# Tuning an antibody against a bacterial DUF3630 family protein

The antibody covers a patch of strands and loops on its target, a bacterial DUF3630 family protein, where acidic side chains lie among aromatic and other nonpolar ones. Every structure and binding effect here is computed rather than measured.

Target: MYVELEVDQEFAAICKQIKEENKSEAEWRLIESDSMFQTENYEGGFDATEMEFCFSYYDAAGREYWFQLPLAQVQEIAAGKSLKLYLREAEK

Starting antibody Fv: VH: QVQLQQSGSELVRPGASVKLSCKASGYSLTLGFMHWVKQRPGQGLEWIGTIFAFNGKTYYDEKFKNKATLTVDTSSSTAFMQLSSLTSEDSAVYFCTRRGFAPGGFKRYLYWGQGTLVTVSA VL: QAVVTQESALTTSPGETVTLTCRSSTGAVADGYSVNWVQEKPDHFFTGLIGDTDYRLPGVPARFSGSLIGHKAALTITGAQTEDESVYFCALSGRFLIVFGGGTKLTVL

Folding the sequences together gives this model.
């Protein structure tokens, strides 16, 4: 089951930082295991298995949700596009 | 590969202050956080506090909130810890550590700086 | 505040399997935490072994494995070697803090 979340300024800041690194997906793949972008409510990095960025979101109750974005969508968010995120509950 | 490079050892007098650094290489510290940890022989490991580079927000263990001050300089990807009013109890090795992200199932892990020895001696 | 408890010391022999445990006073060790195992090497050098309960970090020998056993975390060394003689810490990594166990001194004789 998915939960919808509007992109907020906190997550947009992560996307801007990823864009500022100015790396292709192939370049991200080479260093993905040490790559982590973190704020109070979001954390994640590039997943070379999926070739996408993978993130956790934590709500006010501390519940963890997961979502993935390809680099192209990260770049769209960094450019100011309004997008919805489709979150799933983290598996235990 | 991301590495945490800490500043060199310090020999300081009681009552002084010292500022330790932890430089992140590989990625910008702008959107990460940094934990600071104290180790004295026979005392195990103590979490001192955490700083979020995103907004400069800090969390301290109660024991250290009047001892340690955490700051970050995002332009240099460097986190700092200042220890004030030093006593012999502050003689220890101090580490920075942060969570890394591993692919394939949202796995998170800690990786560590090499530590900075602080010796407080009259 | 959570108190994290580990065996203070364990003794094993080369080739044997040994399991170290980590327990939280507040309940299941993985509730709200990424469970980490770290090794203290000589001269206060720390190296990560396991993150998020069972993820073996790059470069860590395959003889190290992590798991949950009920509410506790476990670090298992299958076929212990003499260089495994060390202090092993359980670290419960939250988003805002870390809670450390007292460490287990492993002796390999």

Numbering is sequential along each chain. Each mutant is compared with the parent, the best design so far, which stays in place unless a mutant beats it.

## Heavy CDR-H3 and its neighbours

Should I expect heavy Y27->D, F106->Y and Y109->R to boost binding?

Prediction: No, expect a decline. Heavy position 27 leaves target I31, position 109 loses its hydrogen bond to target D34, and position 106 no longer rests against target C54, F55, W66 and Q68. Any of these losses could matter.

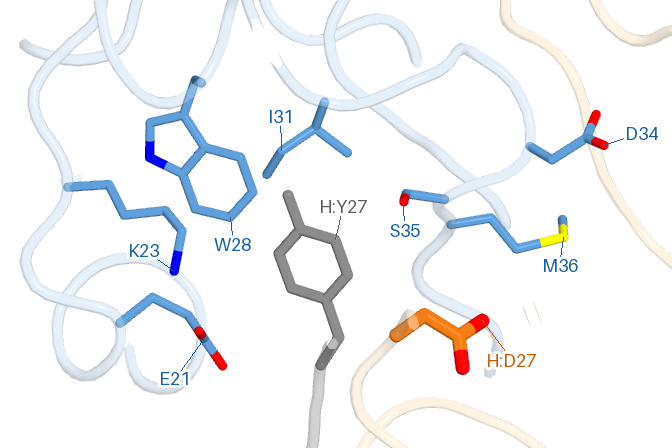
Heavy Y27->D near target I31 and D34, with the old side chain gray, the new one orange and target residues blue. Only one of the repeated predictions is pictured each time, with dashes for its possible hydrogen bonds; the text follows the consensus of the predictions, so the two can differ.

What does heavy F106->V do to affinity?

Prediction: It reduces it. Phenylalanine lies against target C54, F55, W66 and Q68, while valine only grazes C54, S56 and E64. It is probably too short to cover this largely nonpolar patch.

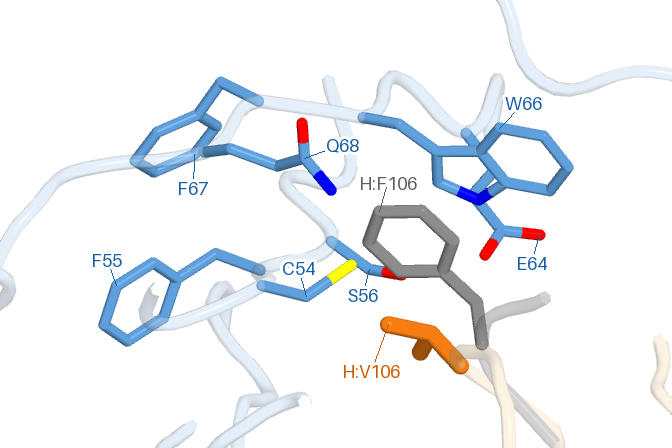
Heavy F106->V beside target C54, F55 and W66.

What happens to binding with heavy N55->K, R99->T and R108->N?

Prediction: It probably deteriorates sharply. The mutant cannot be placed reliably on the target. In the parent, heavy N55 makes no lasting contact, but both arginines pair with target E43, and heavy R108 also with target E64. Losing those salt bridges is a plausible cause.

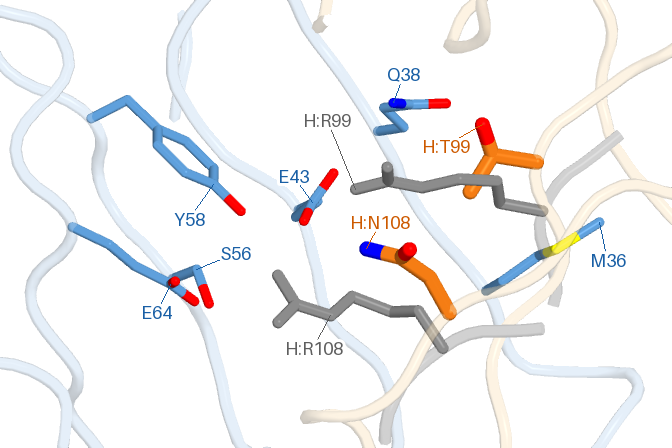
Heavy R108->N and R99->T near target E43 and E64.

Are heavy R108->P and light R95->H tolerated without loss of affinity?

Prediction: No, a large loss is expected, and no dependable binding geometry emerges. Proline cannot replace the salt bridges of heavy R108, and histidine may be too short to hydrogen-bond to the target E40 backbone as light R95 does.

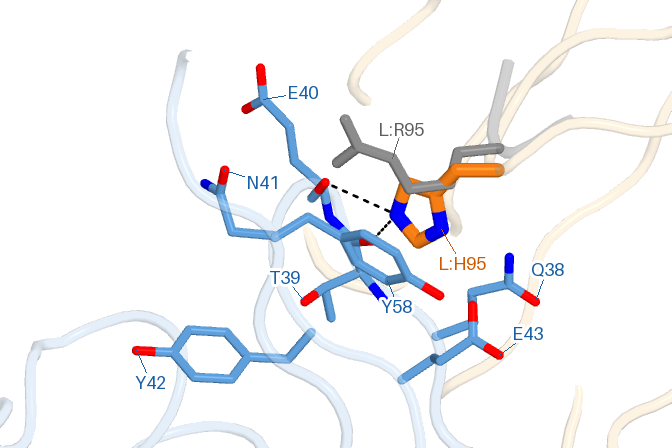
Light R95->H near target E40 and Y58.

## Around target M36 and Q38

Do heavy G32->N and M34->I with light D54->N improve binding?

Prediction: Yes, an improvement, and this becomes the parent. Heavy G32 brushes target Q38, and asparagine brushes M36 as well. The other two positions make no stable contact before or after. Elsewhere, heavy F101 and G105 engage target D47, while heavy Y27 and F54 lose packing. The contacts single out no cause.

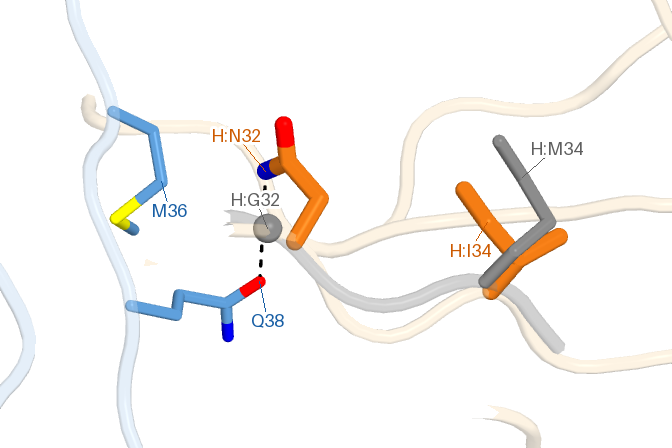
Heavy G32->N and M34->I with target M36 and Q38.

What's the effect of heavy N32->Q on binding?

Prediction: Positive. Glutamine turns a glancing contact into a hydrogen bond with the target M36 backbone, probably because its amide reaches one carbon farther. The mutation is carried forward.

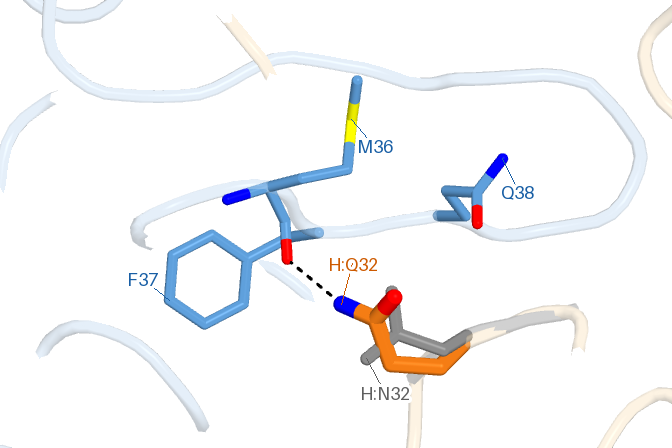
Heavy N32->Q beside target M36, F37 and Q38.

Should I expect heavy F33->Y and F52->S with light R95->D to boost binding?

Prediction: No, expect a steep decline. Both phenylalanines cover target Q38 and T39; tyrosine keeps only the Q38 packing, and serine neither. Light D95 loses the hydrogen bond to target E40, and the acidic surface may repel it.

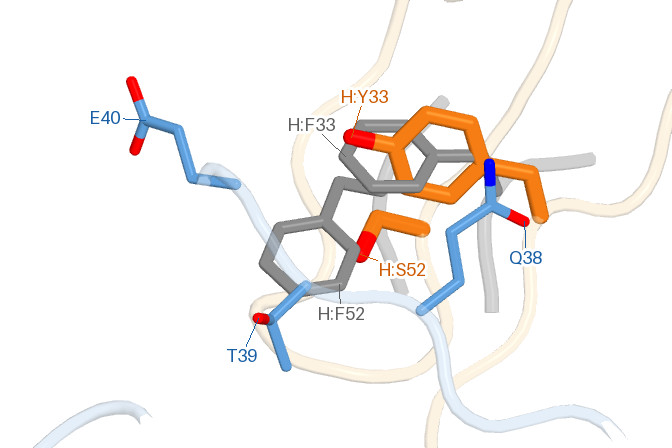
Heavy F33->Y and F52->S beside target Q38, T39 and E40.

## The target's acidic loops and their surroundings

What does heavy G100->R do to affinity?

Prediction: It leaves it about the same, so the parent stays. Glycine skims target S33 and M36, whereas arginine forms a salt bridge with D34. Heavy F101 and G104 lose hold of target D47, which may cancel the gain.

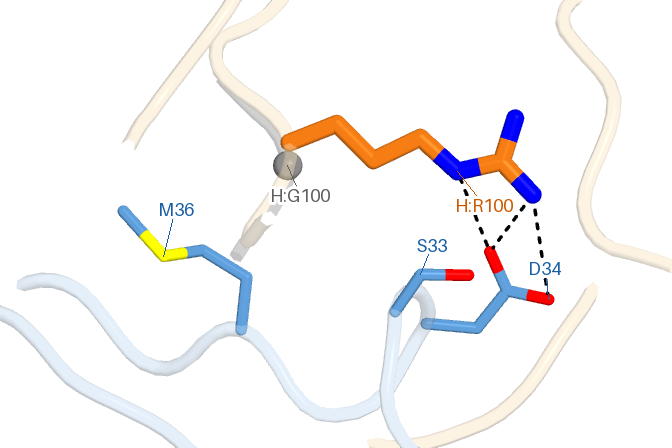
Heavy G100->R near target S33, D34 and M36.

What happens to binding with heavy F33->L, P103->I and F106->L?

Prediction: It probably deteriorates. Heavy I103 adds packing against target F46 and D47. However, heavy L33 gives up target T39, E40 and the hydrogen bond to Q38, and heavy L106 loses target Q68. Leucine may be a poor substitute for these broad rings.

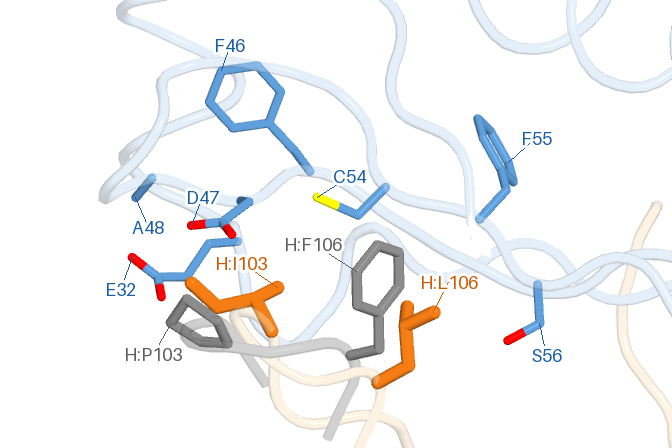
Heavy F106->L and P103->I near target F46, D47 and C54.

Are heavy R99->L and P103->S with light R95->S tolerated without loss of affinity?

Prediction: No, much affinity is likely lost. Heavy S103 trades target E32 for D47 packing and a hydrogen bond to the A48 backbone. That apparently cannot offset losing the heavy R99 salt bridge to target E43 and the light R95 contacts with target E40 and Y58.

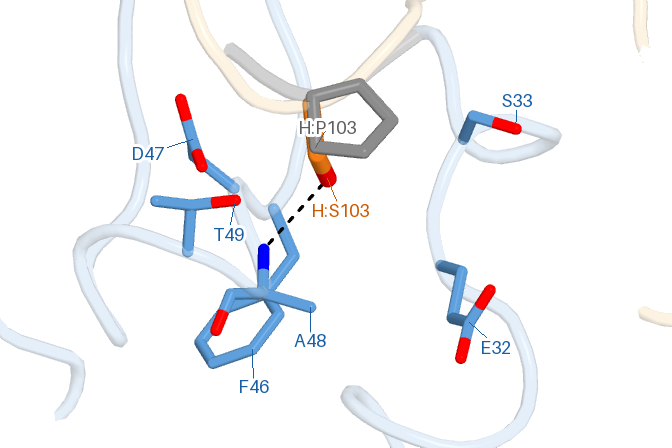
Heavy P103->S near target E32, D47 and A48.

Does light F96->L represent an improvement in binding?

Prediction: No, a regression. The ring only brushes target E40, and leucine makes no lasting contact. So small a difference does not readily explain the result.

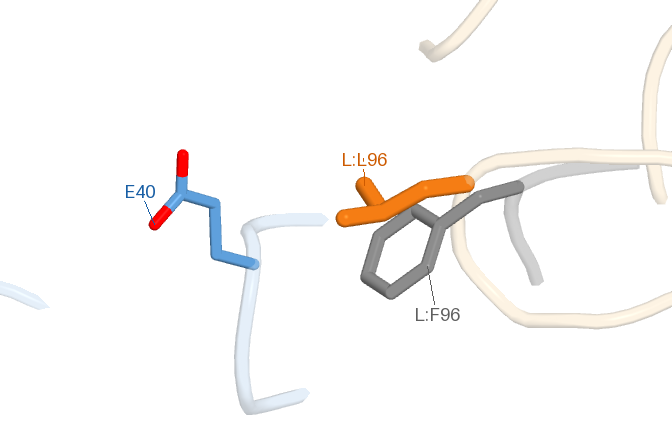
Light F96->L beside target E40.

What's the effect on binding of heavy L31->E and P103->E with light R95->K?

Prediction: Strongly negative, with no trustworthy model of the complex. Heavy L31 normally nestles against target I14, Q17 and F37, and heavy P103 against target E32. Glutamate probably suits neither the mostly nonpolar site nor the acidic neighbour, and lysine may not reproduce the hydrogen bonding of light R95.

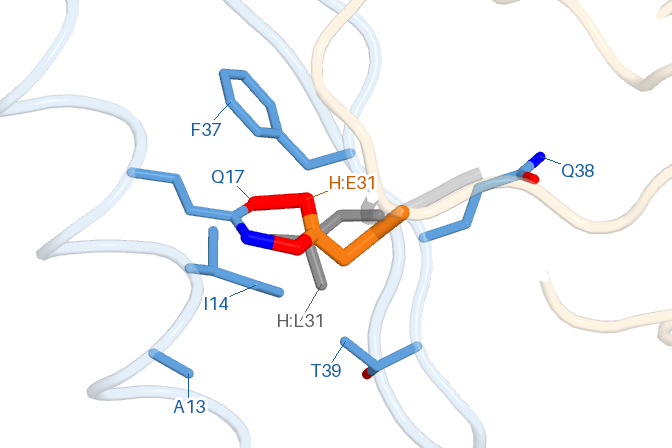
Heavy L31->E near target I14, Q17 and F37.

Should I expect heavy Y27->D and G104->R to boost binding?

Prediction: Yes, a boost is likely, and both join the parent. Heavy G104 offers a backbone hydrogen bond to target D47. Arginine instead pairs with target E32, hydrogen-bonds to the I31 backbone and leans on A48. Heavy position 27 loses its faint contact with target D34, and heavy Q32 its hydrogen bond. The arginine looks the likelier contributor, but is never tested alone.

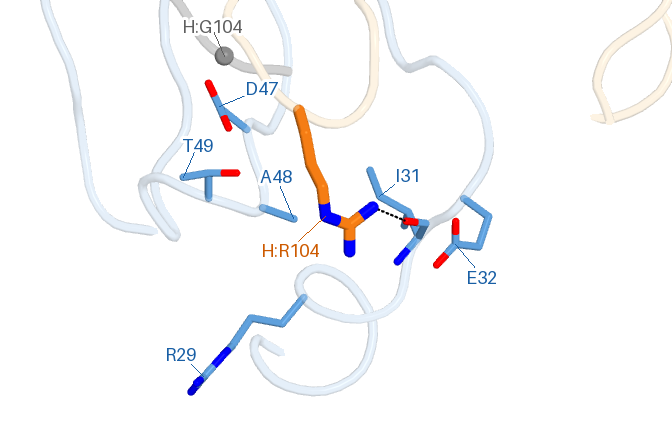
Heavy G104->R near target I31, E32 and A48, with the old binder laid onto the new pose.

What do heavy L31->G, G100->Y and G105->P do to affinity?

Prediction: They reduce it greatly. Heavy Y100 settles against target D34, but heavy G31 loses target I14, Q17 and the backbone pairing with Q38. Heavy P105, lacking a backbone NH, cannot donate a hydrogen bond to target D47.

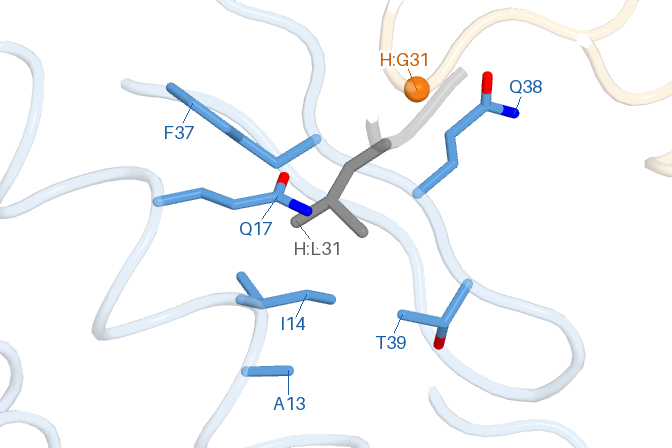
Heavy L31->G near target I14, Q17 and Q38.

What happens to binding with light R95->S?

Prediction: It probably deteriorates badly. Arginine hydrogen-bonds to the target E40 backbone and lies along E43 and Y58, while serine scarcely reaches Y58. Heavy R98 also loses its salt bridge to target D34. Both length and charge plausibly matter at light position 95.

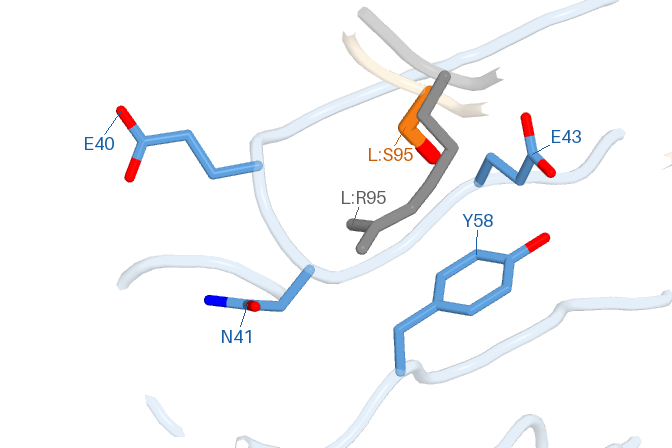
Light R95->S near target E40, E43 and Y58.

## The whole interface

The best design carries heavy Y27->D, G32->Q, M34->I and G104->R with light D54->N, and is predicted to bind far better than the starting antibody.

Final Fv: VH: QVQLQQSGSELVRPGASVKLSCKASGDSLTLQFIHWVKQRPGQGLEWIGTIFAFNGKTYYDEKFKNKATLTVDTSSSTAFMQLSSLTSEDSAVYFCTRRGFAPRGFKRYLYWGQGTLVTVSA VL: QAVVTQESALTTSPGETVTLTCRSSTGAVADGYSVNWVQEKPDHFFTGLIGDTNYRLPGVPARFSGSLIGHKAALTITGAQTEDESVYFCALSGRFLIVFGGGTKLTVL

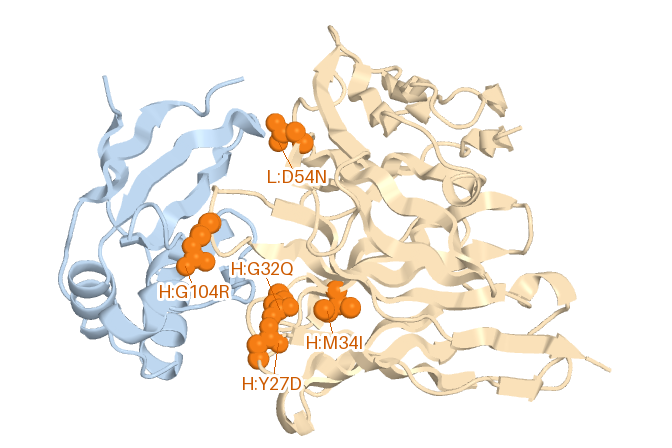
The final complex, with the target pale blue, the binder pale orange and side chains that differ from the start as orange spheres.

The predictions favor arginines facing this acidic surface. The clearest case is light R95, beside target E40. Combined mutations also support heavy R99, R104 and R108, which pair with target glutamates. An extra salt bridge is not automatically a gain, as heavy R100 shows.

They also favor phenylalanine at heavy 106 and light 96, and glutamine over asparagine at heavy 32, although its hydrogen bond does not persist. Less directly, they support nonpolar heavy L31, aromatic heavy F33 and F52, and glycine at heavy 105. They argue against shrinking these contact side chains, replacing the interface arginines, or placing acids against the target's glutamates.